The target is a WG repeat-containing protein from Campylobacter blaseri.

Target sequence: MANKDGEILIEPKFDFIDDFNEYGLAQIELDEKYGLINNKGEIVLEPKFDFIDSFDEYGIAQIELDEKCGLVDKTGKILIKPKFDEIDQFNENGFTVVRLDYEVGIINTKGKLVIDFGEFCLS

Starting binder: QNEILLSKHKVKDVDDKDLYAYVYKVGEDENYVYFKIIFRDAKTGKIQSILLFREKKEYFKFYLLQ

Modelled complex:
């Protein structure tokens, strides 16, 4: 609602807004949850996550919710919903290790399993 | 110190370059089995990168007894 002088009262929706990074994204915080806003003021990732890591050279950041790890790209698209116990950093060819319970696998930068957990045990 | 090749996979890197990923068992201790993946250029065979990781022995019990 505007105040009595006709001004629109625009309250900050967020508890904190970080500096914009090289991709034009800034972390936002609301009620101890984190999201992303772009330099046009558009929310690209709603503040629902416990943690958002820095974006890597592939434009991918780790997200965390309820002690599970996922991945988001620089457009705010969730490549992997938070479901893994651990996601390592991507190597120079765009591969990394993921872990869930008793299993391990290898994903690419599209979030696709390229080596599933059973492949490591075949002799 | 004996490395055992477990599997080979054709994969594409971030530049759509074809690689072969060679998965090795490279060791074990009381609690863990240690693995290495060597990614090689599919045309030249040149090593592009290596990933190292481990997994608890109890999770791979059937395969760890080999």
């Amino acid at each position: 609602m505007a105040n009595k002088d006709g001004e629109i009262l625009i309250e900050p929706k967020f508890d904190f807004i970080d500096d914009f990074n090289e991709y034009g994204l800034a972390q936002i915080e609301l009620d101890e949850k984190y999201g992303l806003i772009n330099n046009k003021g558009e929310i690209v990732l709603e503040p629902k996550f416990d943690f958002i890591d820095s974006f890597d050279e592939y434009g991918i950041a780790q997200i965390e919710l309820d002690e599970k790890c996922g991945l988001v790209d620089k457009t705010g698209k969730i490549l992997i919903k938070p479901k893994f116990d651990e996601i390592d950093q991507f190597n120079e060819n765009g591969f990394t290790v993921v872990r869930l319970d008793y299993e391990v696998g290898i994903i690419n930068t599209k979030g696709k399993l390229v080596i599933d957990f059973g492949e490591f045990c075949l002799s | 110190q004996n490395e055992i090749l477990l599997s080979k996979h054709k994969v594409k890197d971030v530049d759509d370059k074809d690689l072969y990923a060679y998965v090795y068992k490279v060791g074990e201790d009381e609690n863990y089995v240690y693995f290495k993946i060597i990614f090689r250029d599919a045309k030249t065979g040149k090593i592009q990168s290596i990933l190292l990781f481990r997994e608890k022995k109890e999770y791979f019990k059937f395969y760890l007894l080999q």

The structures here are computed rather than measured, so every effect on binding is a prediction.

## Step 1

Q: The binder's loop residue V14 rests against target Y58, N93 and T109, sharing a backbone hydrogen bond with N93. Its helix residue Y59 meets target Y102. With V14->L and Y59->D, would predicted binding suffer?

A: Yes, so the starting design remains the template, our best so far. L14 adds target G94 and D59 still meets Y102, but the binder shifts and the backbone bond disappears. Leucine may be too large here.

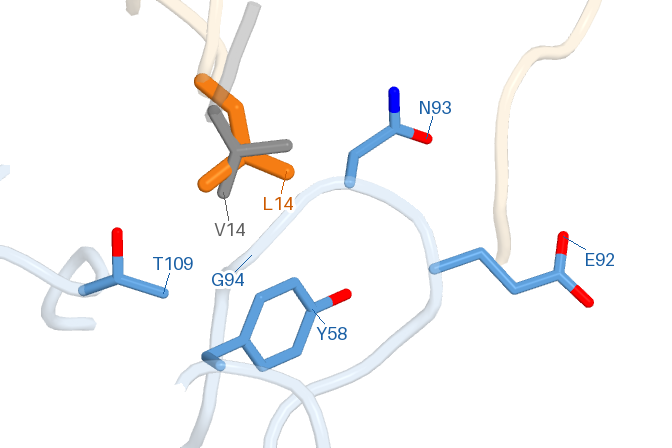
V14->L beside target Y58, N93, G94 and T109, with the old side chain gray, the new orange and the target blue. In every panel, a dashed line is a polar contact in that particular model; a bond that most other predictions lack is treated as absent in the text.

## Step 2

Q: On the binder's fourth strand, L51 covers target N91, F95 and T96, and R54's backbone bonds to target R99. Good or bad for binding: L51->Q, R54->A and Y59->W?

A: Bad, by prediction. Q51 hydrogen-bonds to N91 but gives up F95 and T96, A54 only grazes R99, and W59 keeps target Y102. One polar bond probably cannot replace leucine's hydrophobic cover.

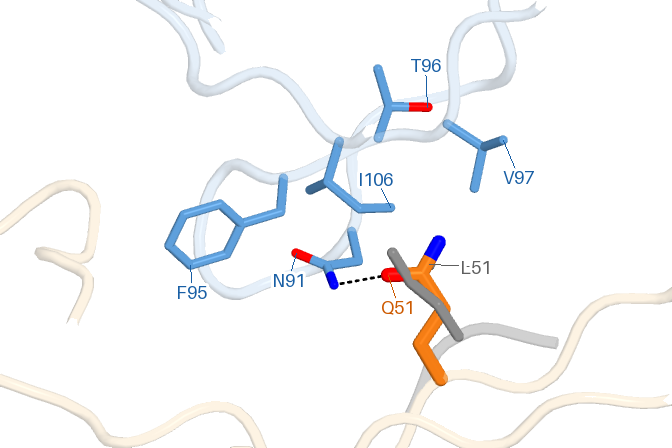
L51->Q near target N91, F95 and T96.

## Step 3

Q: Binder F53, on the same strand, lies against target V97, V104 and F120. What happens to binding with L51->V, F53->K and Y59->D?

A: It likely falls sharply, and no reliable bound arrangement emerges. Shortening one hydrophobic side chain while putting a charge into a greasy patch could explain it.

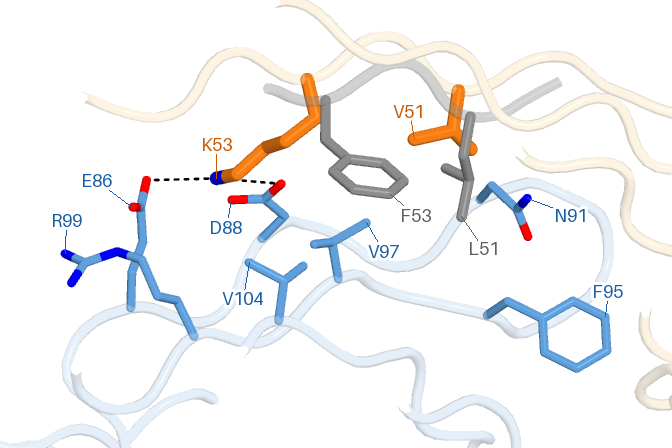
F53->K and L51->V near target F95, V97 and V104.

## Step 4

Q: Binder L6, on the first strand, also contacts target F120. If L6->V, F53->I and R54->E were made, would modelled binding suffer?

A: No, it would hold about steady, and the template stays. V6 touches target F120 and L122, I53 meets V97 and F117, and E54 retains the backbone bond to R99. Position 53 seems to tolerate a nonaromatic residue that is still hydrophobic.

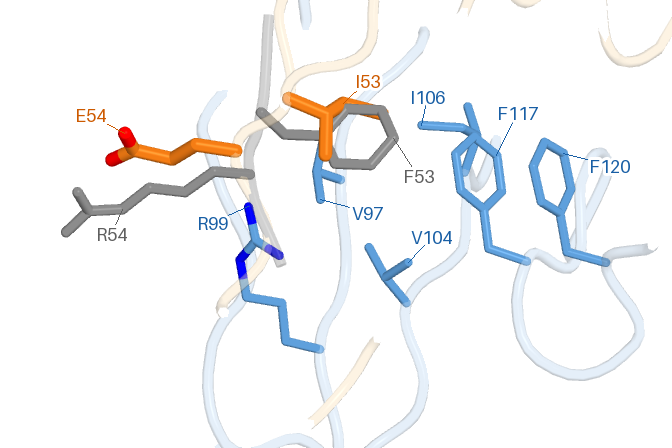
F53->I and R54->E near target V97, R99 and F117.

## Step 5

Q: Binder L6, V14 and R54 still face target F120, the N93 loop and R99, respectively. Good or bad for binding: L6->I, V14->D and R54->K?

A: Bad, the prediction says. I6 moves to target L122, and K54 loses its backbone bond. D14 hydrogen-bonds to target T109 but abandons Y58 and N93, perhaps because a charge sits poorly against the aromatic ring.

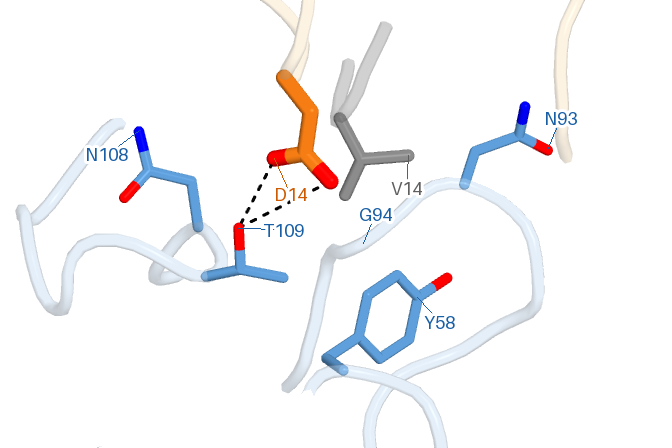
V14->D near target Y58, N93 and T109.

## Step 6

Q: Binder I37, on the third strand, touches target I106. What happens to binding when I37->W accompanies V14->K in the loop?

A: It likely drops steeply, with no trustworthy complex to inspect. Either the loop's new charge or tryptophan's bulk could be responsible.

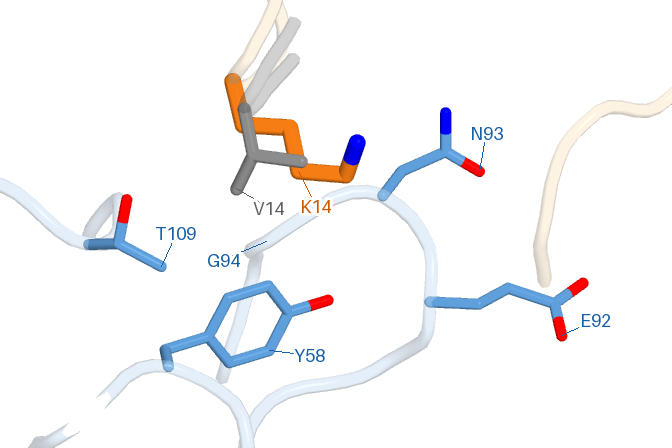
V14->K near target Y58, N93 and T109.

## Step 7

Q: Binder L19, on the second strand, contacts target N93 and F95, while Y63 in the helix grazes target C121. Would L19->N and Y63->R hurt predicted binding?

A: No, it would improve, and both swaps enter the template. N19 hydrogen-bonds to N93, an amide pairing that may suit this polar loop. R63 only brushes target F120, and binder V23 and F53 gain target F117. Neither swap can claim the credit alone.

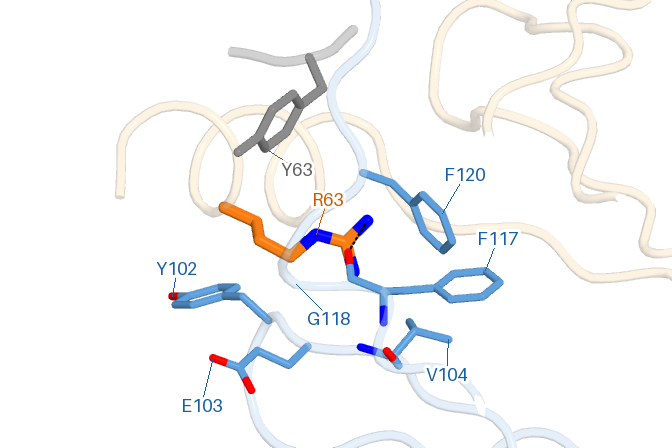
Y63->R near target Y102, E103 and F120, with the old binder overlaid on the new pose.

## Step 8

Q: Binder I37 touches target I106, while L6 and the helix's L64 have no lasting partners in this template. Good or bad for binding: L6->E, I37->W and L64->Q?

A: Very bad, as modelled. W37 reaches target I106, I115 and F120, Q64 bonds to L122's backbone, and E6 skims C121. However, binder E55 loses its salt bridge to target R99, and the F117 contacts vanish. Tryptophan may crowd the surface it covers.

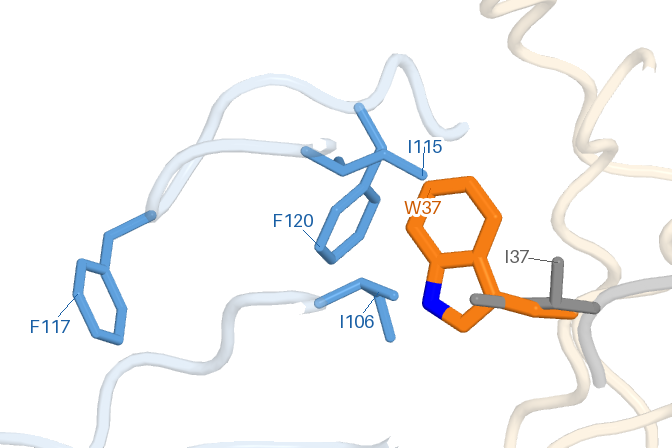
I37->W among target I106, I115, F117 and F120.

## Step 9

Q: Binder L6 is unengaged, A21 on the second strand grazes target I115, and Y59 meets target Y102. What happens to binding with L6->F, A21->S and Y59->L?

A: It likely declines a great deal. F6 skims target F120 and L122, while S21 and L59 keep their predecessors' partners. These contacts do not explain the loss.

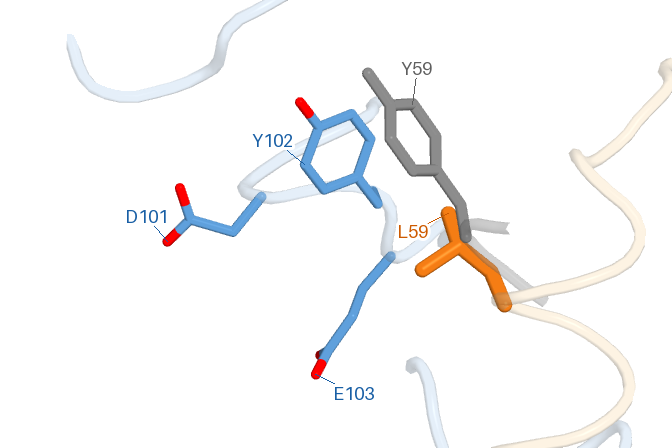
Y59->L near target D101, Y102 and E103.

## Step 10

Q: Binder S7 touches target F120, K25 has no regular partner, and L51 now covers target N91, F95, T96 and I106. Would S7->A, K25->R and L51->A hurt predicted binding?

A: Yes, severely, and the binder finds no dependable placement. Alanine probably leaves a gap where leucine sat, consistent with the earlier replacements at 51.

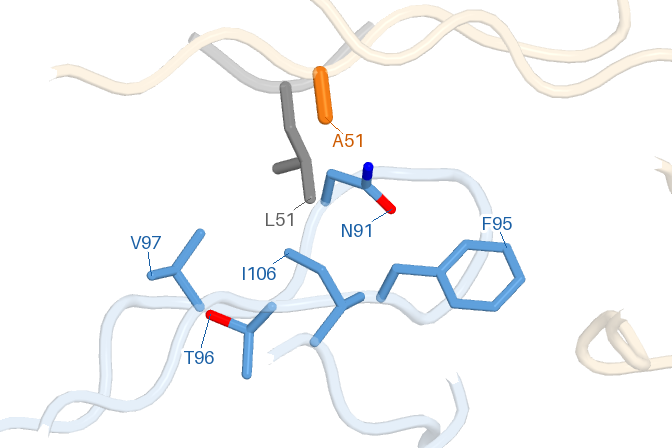
L51->A near target N91, F95, T96 and I106.

## Step 11

Q: Binder A21 and R63 lightly touch target I115 and F120, respectively, and L64 is free. Good or bad for binding: A21->M, R63->Y and L64->M?

A: Predicted to be very bad. M21 settles against I115, Y63 grazes target C121, M64 stays free, and binder L51 loses target I106. Restoring tyrosine may undo part of step 7's gain, or methionine may disturb the sheet's fit.

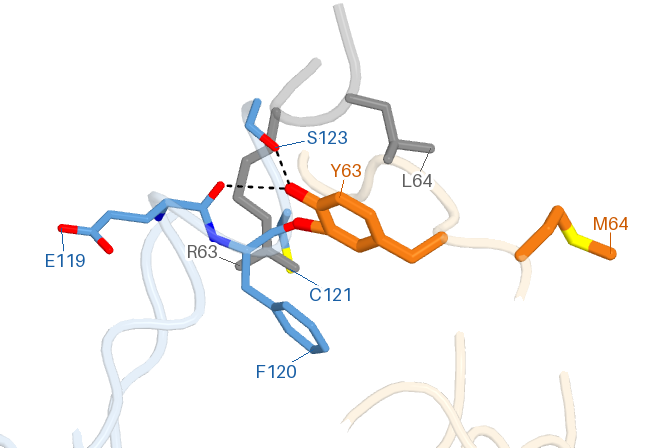
R63->Y and L64->M near target F120 and C121, with the old binder overlaid on the new pose.

## Step 12

Q: Binder S49, on the fourth strand, hydrogen-bonds to target N91 and N93 and touches E92. Binder Y59 meets target Y102. What happens to binding with S49->Y and Y59->R?

A: It likely weakens greatly. Y49 touches both asparagines but bonds to neither, and binder N19 loses its bond too. R59 bonds to target D101's backbone but approaches the positive R99. Crowding and repulsion are both plausible.

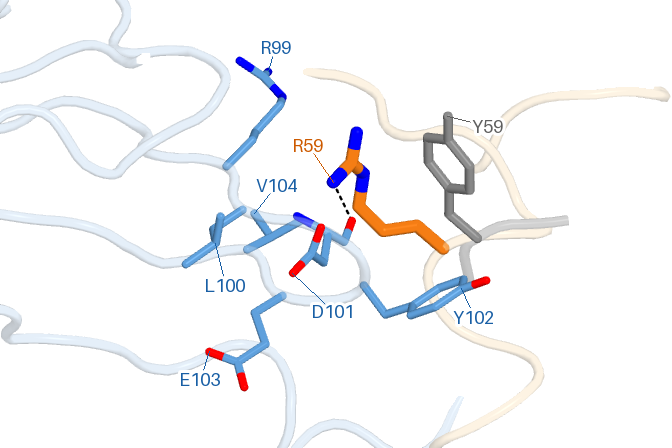
Y59->R near target R99, D101 and Y102.

## Step 13

Q: In the binder's helix, Y59 meets target Y102, F60 touches target L122, and F62 has no stable contact. With Y59->D, F60->Y and F62->Y, would modelled binding suffer?

A: No, it would improve, and all three join the template. D59 and Y62 both contact Y102, while Y60 only skims target F120 and L122. Binder I37 and F53 gain F120, and R63 now bonds to the backbones of Y102 and F120. The helix may be seated better. D59 also appeared in two weaker designs, so its own contribution is uncertain.

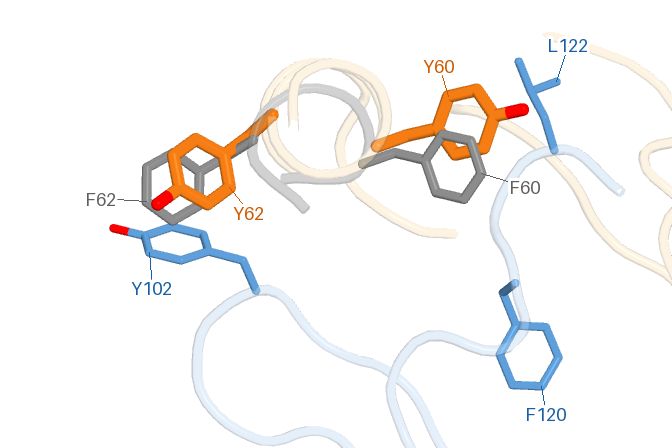
F60->Y and F62->Y near target Y102, F120 and L122.

## Step 14

Q: Binder K12 grazes target F95, and I37 spans target I106, I115 and F120. Besides its backbone partners, binder R63 touches target E103 and C121. Good or bad for binding: K12->D, I37->L and R63->H?

A: Very bad, by prediction. The binder shifts, D12 brushes target K112, L37 loses F120, and H63 makes no lasting contact. Histidine probably lacks the reach for arginine's hydrogen bonds.

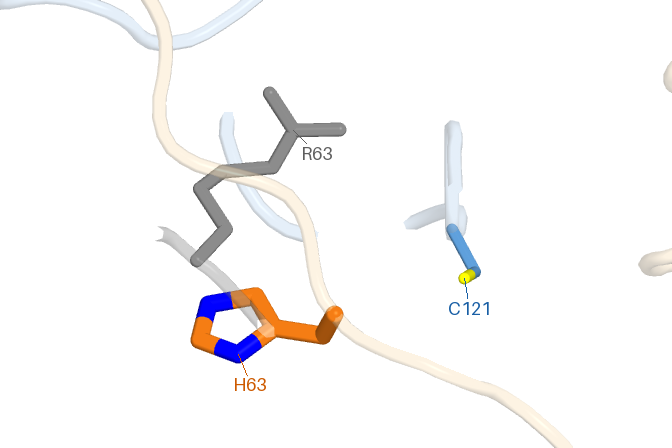
R63->H near target C121, with the old binder overlaid on the new pose.

## Step 15

Q: Binder Q1 is free, H9 on the first strand contacts target I115 and E119, and F35 on the third grazes target F120. What happens to binding with Q1->S, H9->N and F35->W?

A: It likely goes up, and the template takes all three. S1 stays free, N9 keeps I115, and W35 rests against F120. Binder S7 gains a hydrogen bond to E119. The larger ring may cover F120 better, while the smaller asparagine may leave E119 accessible.

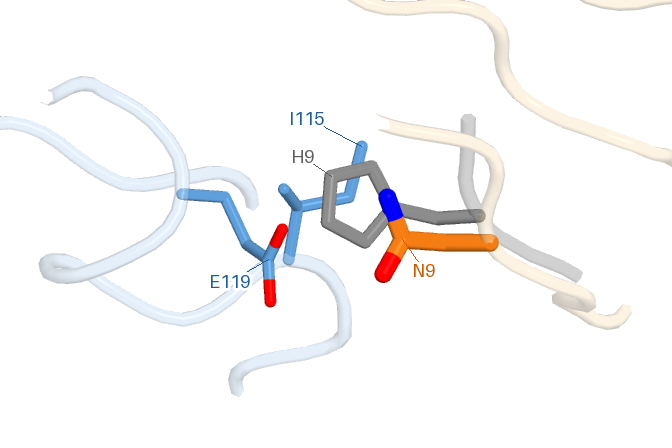
H9->N near target I115 and E119.

## Step 16

Q: Binder L6 now contacts target F120, C121 and L122, V14 holds target Y58 and N93, and L51 covers the patch around target F95. Would L6->G, V14->E and L51->V hurt predicted binding?

A: Yes, drastically, leaving no credible bound structure. Each swap reduces hydrophobic bulk at a contact, so all three may contribute.

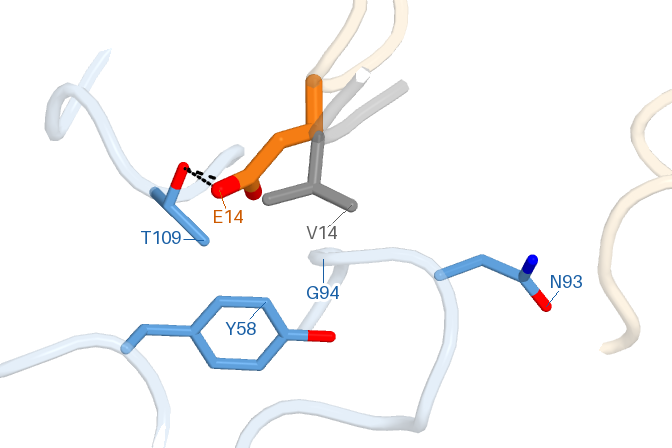
V14->E near target Y58, N93 and T109.

## What the predictions favor

The best design is the template from step 15, predicted to bind far better than the start, with a confidently modelled interface. It carries Q1->S, H9->N, L19->N, F35->W, Y59->D, F60->Y, F62->Y and Y63->R.

Final binder: SNEILLSKNKVKDVDDKDNYAYVYKVGEDENYVYWKIIFRDAKTGKIQSILLFREKKEDYKYRLLQ

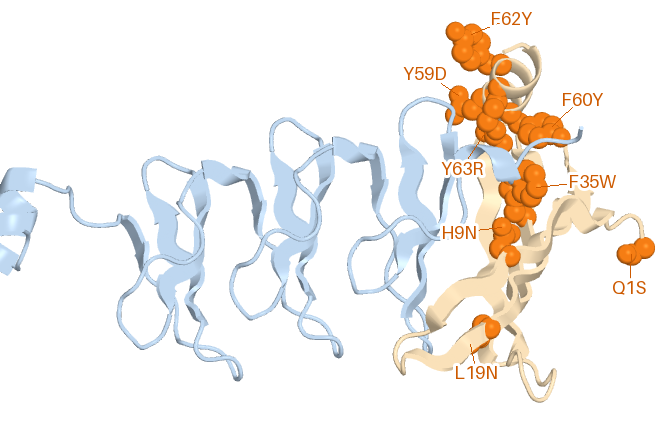
The final complex, with the target pale blue, the binder pale orange and the changed side chains as orange spheres.

Because swaps always come in groups, single-position preferences are inferences. The predictions favor a hydrophobic binder sheet over target F95, V97, V104, I106, I115 and F120. That means leucine at 51, isoleucine at 37 and a sizeable hydrophobe at 53, supported by L6, V11, V23, W35 and F39.

At the target's N91–N93 loop, they favor compact valine at binder position 14 and small hydrogen-bonding residues at 19 and 49. In the binder's helix, Y62 meets target Y102, and R63 bonds to the target backbone and forms a salt bridge with E103.

The predictions discourage charge at binder positions 14 and 53, smaller or polar residues at 51, added bulk at 37 and 49, and a positive residue at 59 near target R99.